# Edits to an antibody Fv against a bacterial FHA domain

Target, an FHA domain-containing protein from Pseudomonadota: MASLSQLVDSVVVTTFEVDKPEVRVGRRADNDIRIDEISVSGHHALIECVANAYLEGTVDYYITDRSSTNGTFVNDLRISDRQRLNSGDRVRIGWNEFRFVDEDESAMEKTAYILD

Starting Fv: VH: DVQLQESGPSLVKPSQTLSLTCSVTGDISEDDYWSWIRKFPGNRLEYMGYVSDTGITFYNPSLKSRISITRDTSKNQYYLDLNSVTTEDTATYYCANNALDYWGQGTLVTVSA VL: DIVLTQSPATLSVTPGNSVSLSCRASQSVGQILHWYQQKSHESPRLLIKYASESVSGIPSRFSGSGSGTDFTLSINSVETEDFGMYFCQQGYTPLFTFGGGTKLEIK

The predicted pose of the binder on its target:
């Protein structure tokens, strides 16, 4: 079970579930995660849930930018290719900040993050 | 790819409204927004604000009481109004796309009595 | 407001030598820092986007580096057409802001 929590001034204001094989992220209403903010492209990013070949019953998560105008960033680095998401990663979509949490990974590795 | 061109008067009297038009051609989408930027004598650049094709705006707080940015999407034209101008508003005015990688040629506006 | 401080204000260089221009942000902008060249009577020209990404049509002698608050534009083997103003710009959040510029001039 994974989630993407939106941050405003380092405070979580909204949490979205990442509970499908493909989770579409964008400004338009046909996305699974809708971010209705002008810096977000209509079809901005895609999060994929892929079964782990070595750990039965677990999934790996990946994010891809869908040719967005303002980019997709993981831990302040602009992604150009499919990028693995780890629990605690910071994701920026347009001007919007998020924290990705993978509950299976997080339960095994307790890490405290100080948000801006 | 887009092309932008500013148009409007080159001379405006103090206390009047500066009104400029940005005409846009090329590949335009509903996700686009269009910016106004000005360059003062002395090479200081100031971001003024933007308007989206759906009418969402942002204004530089230093200009908030004086600035209005509007659009006519049927003409692909975007308008800057700056009220109550002074000689300190003398600048070259540019419009640009959302990524600020396509700019108009700029238009010098002089505010003088 | 995110303040971008460029240094030096003026940089004199003999063509053929290499230079570095500095831009410092008052808070982190991640990689969302862009570099522009502006020659007299021209519009700003994007040189480097996202701190280090190349732009089509820009000579390879231009490169960028940095993340967070400290950024550098490097020009290897400066050519005579490179003289002019250089600005950094943050696109991290509106209000978008520009540095005060560095004038690159012939020594």
């Amino acid at each position: 079970m994974a989630s993407l929590s939106q941050l405003v001034d380092s405070v979580v204001v909204t949490t979205f579930e990442v509970d499908k094989p493909e989770v579409r992220v964008g400004r338009r209403a046909d996305n699974d995660i809708r971010i209705d903010e002008i810096s977000v492209s209509g079809h901005h990013a895609l999060i994929e849930c892929v079964a782990n070949a070595y750990l039965e019953g677990t999934v790996d998560y990946y994010i891809t930018d869908r040719s967005s105008t303002n980019g997709t960033f993981v831990n302040d680095l602009r992604i150009s290719d499919r990028q693995r998401l780890n629990s605690g990663d910071r994701v920026r979509i347009g001007w919007n900040e998020f924290r990705f949490v993978d509950e299976d990974e997080s339960a095994m590795e307790k890490t405290a993050y100080i948000l801006d | 790819d887009v092309q932008l061109q500013e148009s409007g008067p080159s001379l405006v009297k103090p206390s009047q409204t500066l009104s400029l038009t940005c005409s846009v051609t090329g590949d335009i989408s509903e996700d686009d927004y269009w910016s106004w930027i000005r360059k003062f004598p002395g090479n200081r650049l100031e971001y003024m604000g933007y308007v989206s094709d759906t009418g969402i705006t942002f204004y530089n707080p230093s200009l908030k009481s004086r600035i209005s940015i509007t659009r006519d999407t049927s003409k692909n034209q975007y308008y800057l109004d700056l009220n109550s101008v002074t000689t300190e508003d003398t600048a070259t005015y540019y419009c640009a796309n959302n990524a600020l990688d396509y700019w108009g040629q700029g238009t010098l506006v002089t505010v003088s009595a | 407001d995110i303040v971008l401080t460029q240094s030096p204000a003026t940089l004199s260089v003999t063509p053929g030598n290499s230079v570095s221009l500095s831009c410092r942000a008052s808070q982190s902008v991640g990689q969302i820092l862009h570099w522009y060249q502006q020659k007299s009577h021209e519009s700003p020209r994007l040189l480097i986007k996202y701190a280090s990404e190349s732009v089509s049509g820009i000579p390879s002698r231009f490169s960028g580096s940095g993340s967070g608050t400290d950024f550098t534009l490097s020009i290897n083997s400066v050519e005579t057409e490179d003289f002019g103003m250089y600005f950094c710009q943050q696109g991290y959040t509106p209000l978008f802001t520009f540095g005060g510029g560095t004038k690159l001039e012939i020594k």

The site is mostly loops. It presents arginines (Arg27, Arg28, Arg78 and the strand residue Arg92), nonpolar side chains (Ile38, Phe73, Leu77, Trp95) and a polar stretch around Asn70. Binder residues are marked HC (heavy chain) or LC (light chain), unmarked residues are the target's, and numbering is sequential along each chain.

All structures and binding effects are computed, and however plausible, none has been measured. Each trial edits the reference, the best design so far, and is compared with it.

## Trial 1: HC Ser52 to Asn

HC Ser52 to Asn is predicted to make the Fv a much looser binder. The serine, in CDR-H2, rests against Ile38, and the variant cannot be placed reliably on the target. The larger amide may not fit beside this branched hydrocarbon.

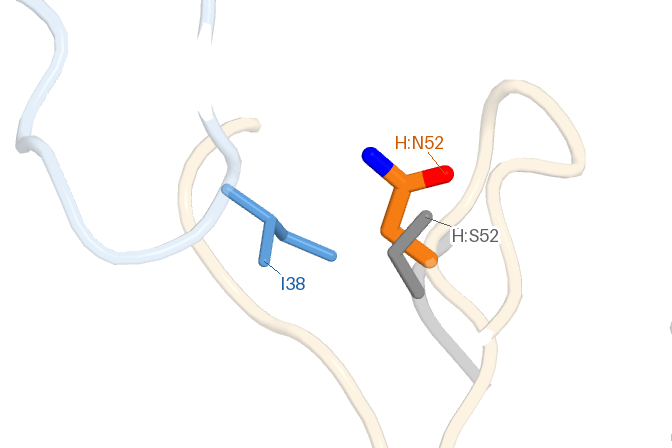
HC Ser52 to Asn near Ile38, with the old side chain gray, the new one orange and target residues blue. These views use one predicted model apiece and draw its polar contacts as dashes; some don't hold up in repeat predictions, and the text doesn't count them.

## Trial 2: LC Ile32 to Pro

LC Ile32 to Pro gives a predicted affinity loss. The isoleucine, in CDR-L1, lies against Phe73 and Arg92, whereas proline reaches only Phe73. Proline also removes a backbone NH and restricts the loop, which may contribute.

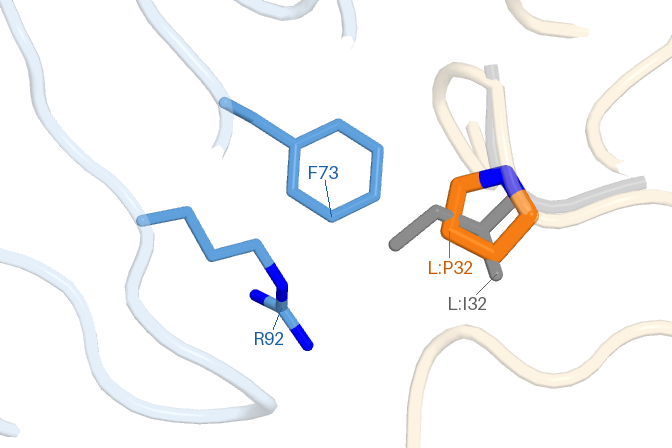
LC Ile32 to Pro, with Phe73 and Arg92.

## Trial 3: LC Gln31 to Val, Tyr50 to Trp, Pro94 to Phe

Given these three edits, predicted binding drops sharply. In the reference, LC Gln31 contacts Leu77 and hydrogen-bonds to the Arg78 backbone, LC Tyr50 meets Phe73 and Arg78, and LC Pro94 meets Trp95. Valine lacks a side-chain hydrogen-bonding group and the larger rings may crowd, but no dependable pose emerges to separate these effects.

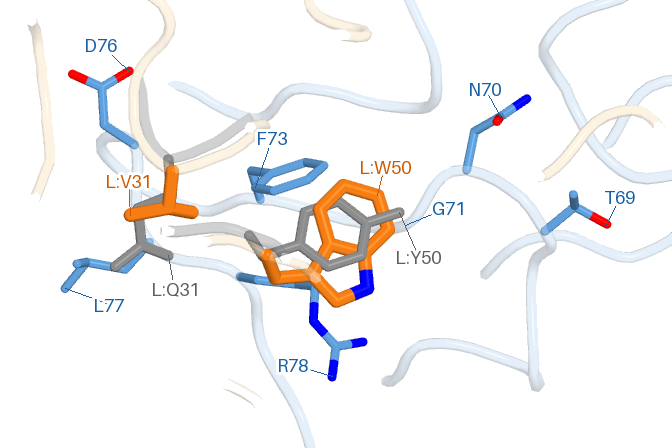
LC Tyr50 to Trp and LC Gln31 to Val, with Phe73, Leu77 and Arg78.

## Trial 4: HC Ser52 to Phe; LC Tyr92 to Arg, Phe96 to Val

For predicted binding, this combination is strongly detrimental, and the pose is uncertain. LC Tyr92 in CDR-L3 lies along target Arg92 and hydrogen-bonds to it, so an arginine there could be repelled. Valine offers Trp95 less surface than LC Phe96 does, and HC Phe52 adds bulk near Ile38. Any of these could be responsible.

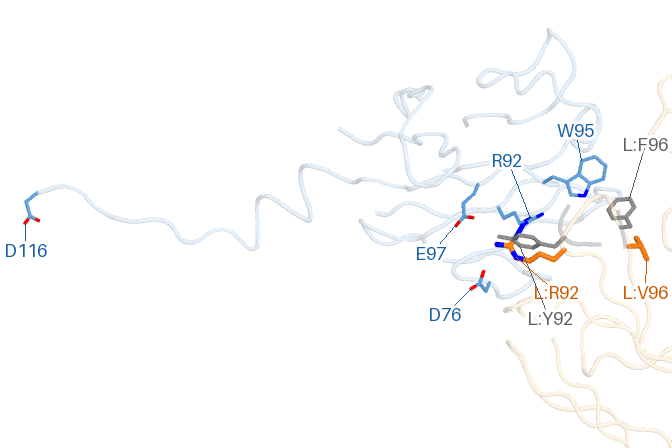
LC Tyr92 to Arg and LC Phe96 to Val, with target Arg92 and Trp95.

## Trial 5: HC Ser52 to Arg

Taken on its own, HC Ser52 to Arg appears to disfavor binding strongly, and no credible complex is modelled. Amide, aromatic and cationic replacements have all fared poorly, the aromatic one alongside other edits. Their shared feature is greater size, suggesting limited room beside Ile38.

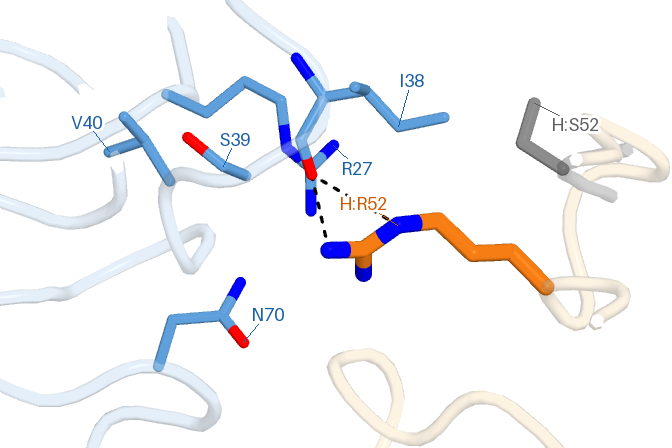
HC Ser52 to Arg, with Arg27, Ile38 and Asn70.

## Trial 6: HC Asn98 to Ser; LC Tyr50 to Phe, Tyr92 to Trp

Predicted binding after these edits is improved. LC Phe50, in CDR-L2, keeps Phe73 and Arg78 and adds Asn70, perhaps settling closer without the hydroxyl. LC Trp92 gives up the tyrosine's side-chain hydrogen bond to target Arg92 but keeps the packing and backbone bond. In CDR-H3, HC Ser98 loses a faint contact with Thr69. No edit can be credited alone, and all three enter the reference.

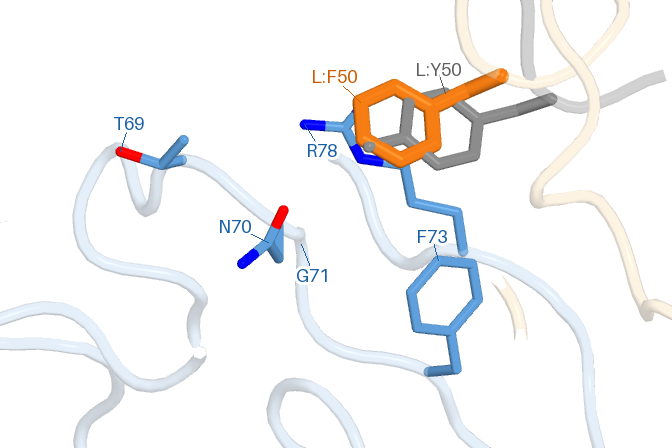
LC Tyr50 to Phe, with Asn70, Phe73 and Arg78.

## Trial 7: LC Phe50 to Tyr, Gly91 to Ala, Trp92 to Tyr

These edits likely make the Fv a looser binder than the new reference. LC Tyr50 loses Asn70, while LC Tyr92 holds target Arg92 much as the tryptophan does. The backbone of LC Gly91 hydrogen-bonds to Trp95, which alanine only grazes, possibly because its methyl prevents a close approach. The individual costs are unresolved.

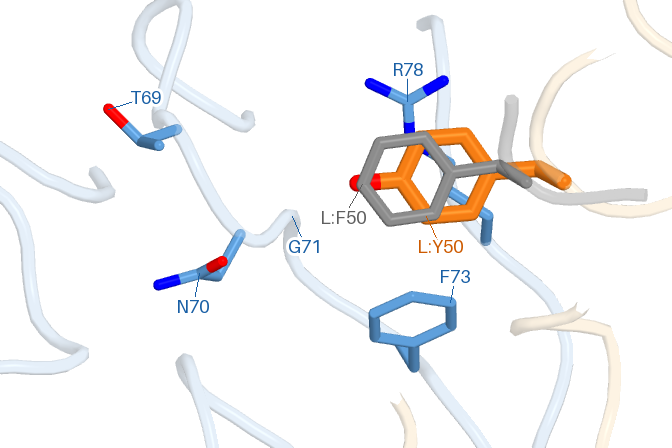
LC Phe50 to Tyr, with Asn70, Phe73 and Arg78.

## Trial 8: LC Glu53 to Asp

LC Glu53 to Asp yields a loss in predicted affinity. Both acids form a salt bridge from CDR-L2 to Arg78, but only glutamate also lies against the arginine. Its extra methylene probably supplies packing that charge alone cannot replace.

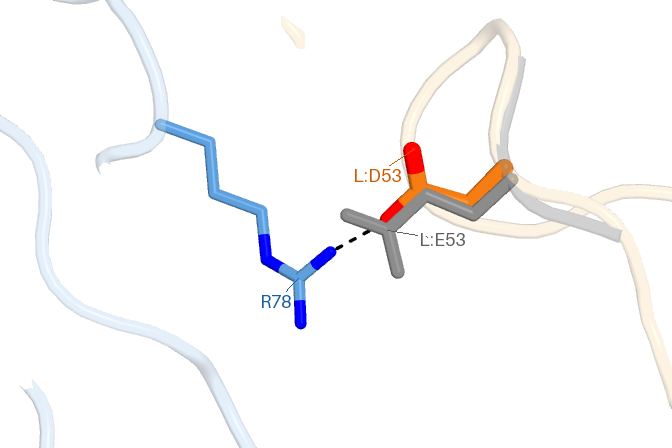
LC Glu53 to Asp, with Arg78.

## Trial 9: HC Glu30 to Gln; LC Trp92 to Gly, Phe96 to Leu

With these edits, computed binding falls steeply, and the pose shifts. In CDR-H1, neutral HC Gln30 loses the Arg28 salt bridge and a backbone bond to Arg27, merely brushing His43 and Arg66. LC Gly92 releases target Arg92, and LC Leu96 leaves Trp95.

HC Asp32 takes over Arg27 and Gly42 from HC Asp31, and HC Asp53 pairs with Arg28. These substitute pairings apparently fail to offset the losses.

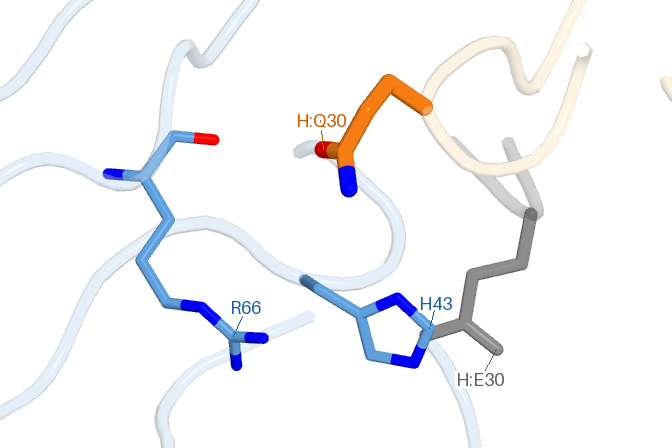
HC Glu30 to Gln, with His43 and Arg66, and the old binder laid onto the new pose.

## Trial 10: LC Gly30 to Leu, Phe50 to Lys, Phe96 to Tyr

This set is predicted to be highly detrimental to binding, with no trustworthy pose. Lysine removes the ring contacting Asn70, Phe73 and Arg78 and may repel that arginine. Leucine adds bulk where LC Gly30 skims Asp76, and LC Tyr96 adds a hydroxyl to the ring beside Trp95. The cause is not isolated.

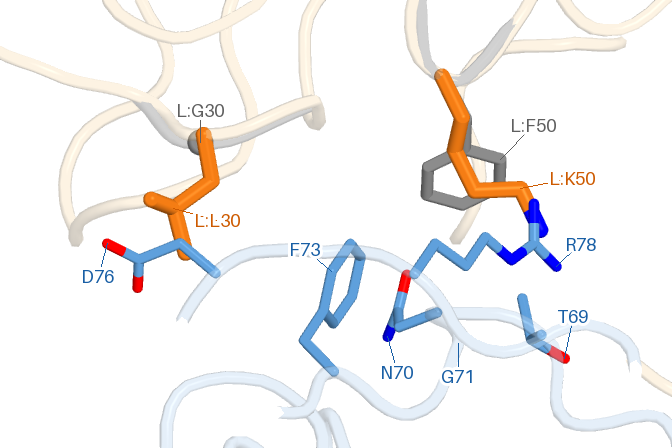
LC Phe50 to Lys and LC Gly30 to Leu, laid onto the earlier pose, with Phe73, Asp76 and Arg78.

## Trial 11: LC Ile32 to Asn

By itself, LC Ile32 to Asn appears to favor binding in the model. Both residues contact Phe73, and the differences lie elsewhere. HC Tyr33 gains a hydrogen bond to Asn70, and LC Gln31 gains a backbone-to-backbone bond with Asp76 and packing against Arg78, while HC Glu30 loses its backbone bond to Arg27. Asparagine may let the loop seat better without proline's constraint. The edit is carried forward.

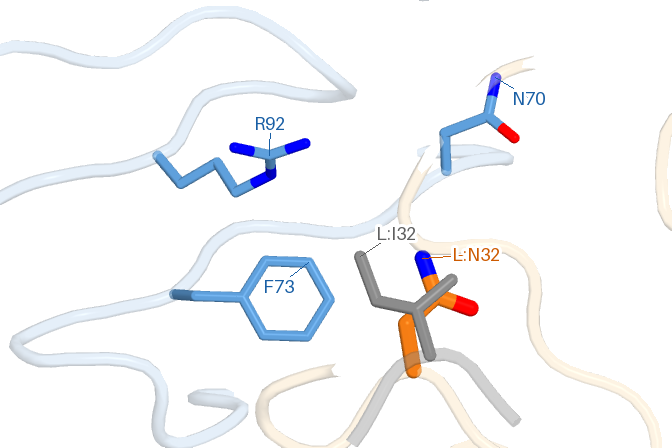
LC Ile32 to Asn, with Asn70, Phe73 and Arg92.

## Trial 12: HC Asp31 to Leu, Ile56 to Phe; LC Pro94 to Ile

After these edits, predicted binding is greatly reduced, and the Fv's placement is unclear. HC Asp31 pairs with Arg27 and hydrogen-bonds to the Gly42 backbone, neither of which a leucine side chain can do. This is a plausible cause, although LC Ile94 also alters a Trp95 contact. HC Ile56 has no lasting target contact to lose.

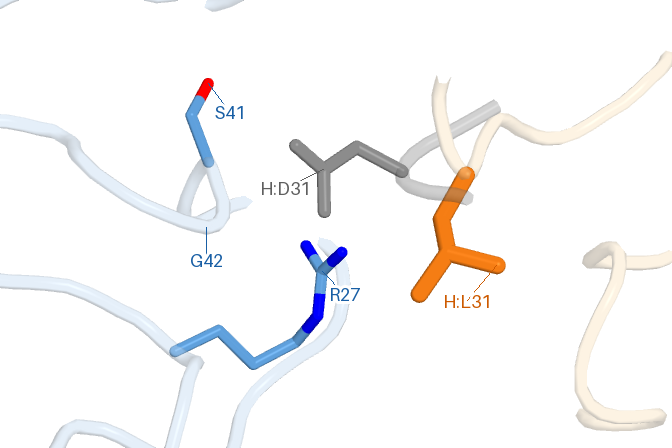
HC Asp31 to Leu, with Arg27, Ser41 and Gly42.

## Trial 13: HC Asp31 to Asn; LC Phe50 to Asp, Trp92 to His

Together these likely make the Fv a far looser binder, and no reliable pose is found. HC Asn31 lacks the charge that pairs with Arg27. LC Asp50 removes a ring that now spans Asn70, Gly71, Phe73 and Arg78. LC His92 is smaller than the tryptophan covering Phe73, Asp76 and target Arg92. Each is a possible cost.

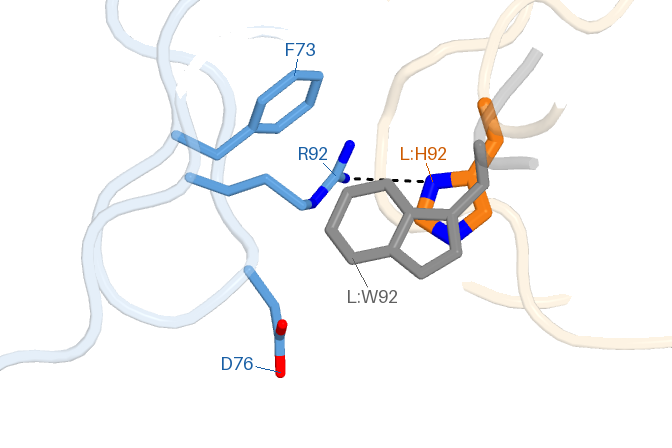
LC Trp92 to His, with Phe73, Asp76 and target Arg92.

## Trial 14: HC Ala99 to Ser; LC Asn32 to Gln, Trp92 to Phe

This variant shows a predicted affinity loss. LC Gln32 keeps Phe73 and adds a hydrogen bond to target Arg92. LC Phe92 retains that arginine but loses Phe73 and Asp76, and HC Ser99, like alanine, hardly reaches Thr69. Contacts from HC Tyr33 to Asn70, LC Gln31's packing on Arg78, and LC Phe50 to Gly71 also disappear. Together the losses seem to outweigh the new bond.

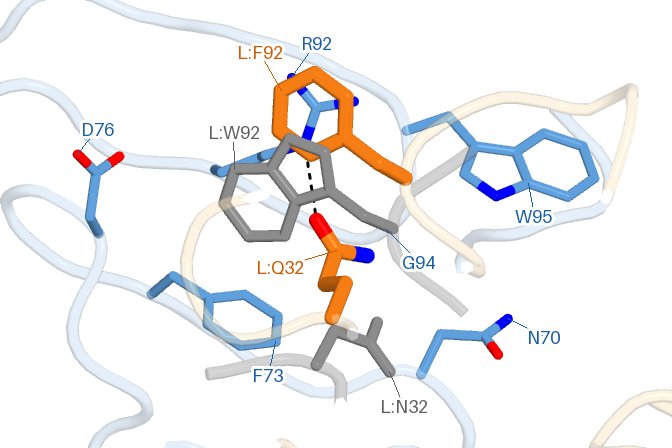
LC Trp92 to Phe and LC Asn32 to Gln, with Phe73, Asp76 and target Arg92.

## Trial 15: HC Thr54 to Ser; LC Thr93 to Val, Pro94 to Glu

Given these edits, predicted binding rises. Neither residue at HC 54 holds a steady target contact, and LC Val93 adds only a light touch on Trp95. LC Glu94 keeps proline's Trp95 contact but approaches the like-charged Glu37. Elsewhere, LC Asn32 gains a hydrogen bond to the Asn70 backbone, which may help, but the edited residues' contacts do not explain the gain. All three are carried forward.

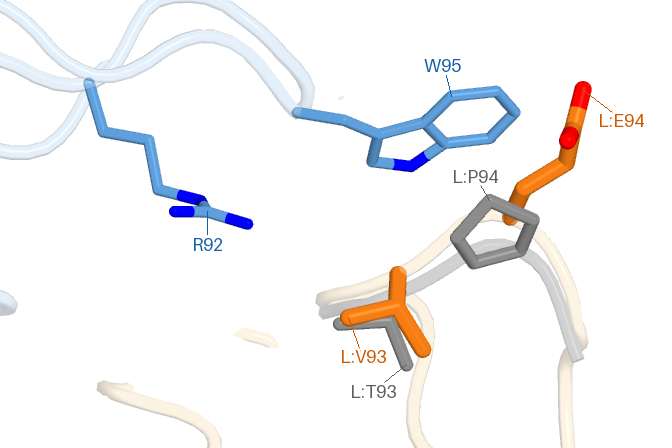
LC Pro94 to Glu and LC Thr93 to Val, with Arg92 and Trp95.

## Trial 16: HC Ser98 to Asn, Ala99 to Met; LC Val93 to Glu

These edits are expected to be strongly detrimental to binding. HC Met99 turns a marginal contact with Thr69 into packing, while HC Asn98, like serine, only skims it. LC Glu93 loses valine's slight contact with Arg92, and LC Asn32 loses its bond to Asn70. Added CDR-H3 bulk may disturb that region, but these modest changes do not fully explain so large a drop.

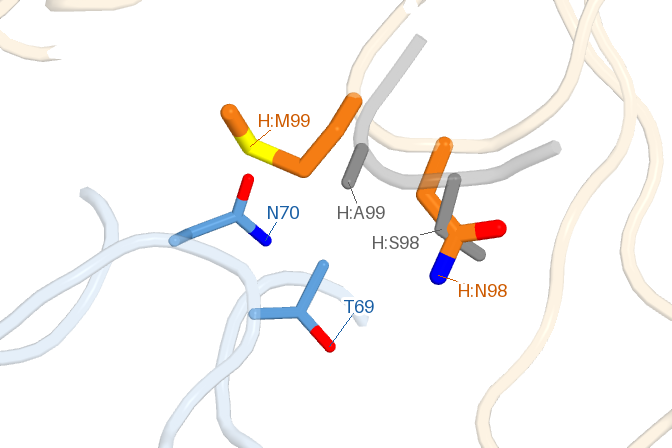
HC Ala99 to Met and HC Ser98 to Asn, with Thr69 and Asn70.

## Final design

The best design comes from trial 15: VH: DVQLQESGPSLVKPSQTLSLTCSVTGDISEDDYWSWIRKFPGNRLEYMGYVSDSGITFYNPSLKSRISITRDTSKNQYYLDLNSVTTEDTATYYCANSALDYWGQGTLVTVSA VL: DIVLTQSPATLSVTPGNSVSLSCRASQSVGQNLHWYQQKSHESPRLLIKFASESVSGIPSRFSGSGSGTDFTLSINSVETEDFGMYFCQQGWVELFTFGGGTKLEIK

It carries HC Ser54 and Ser98, and LC Asn32, Phe50, Trp92, Val93 and Glu94. It is predicted to bind far better than the start, and its interface is modelled with confidence.

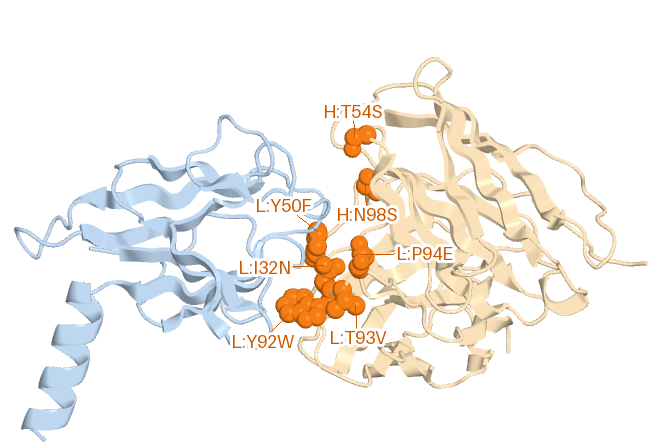
The final complex, with the target pale blue, the binder pale orange and side chains that differ from the start as orange spheres.

## What the target wants

The predictions favor acids facing the target's arginines: HC Glu30 at Arg28, HC Asp31 at Arg27, and LC Glu53 at Arg78, where glutamate outperforms aspartate. They favor aromatic packing from LC Phe50 across Phe73 and Arg78, LC Trp92 across Phe73 and target Arg92, LC Phe96 at Trp95, and HC Tyr33 and Tyr50 at Ile38. Hydrogen bonds from LC Gln31 and Asn32 to the target backbone, and from the LC Gly91 backbone to Trp95, complete the interface.

Single edits argue against enlarging HC Ser52, placing proline at LC 32 or shortening LC Glu53. Less certainly, because the edits come in combinations, the predictions disfavor neutralizing the CDR-H1 acids, shrinking or charging the light-chain aromatics, and adding bulk at LC 91 or HC 98 and 99.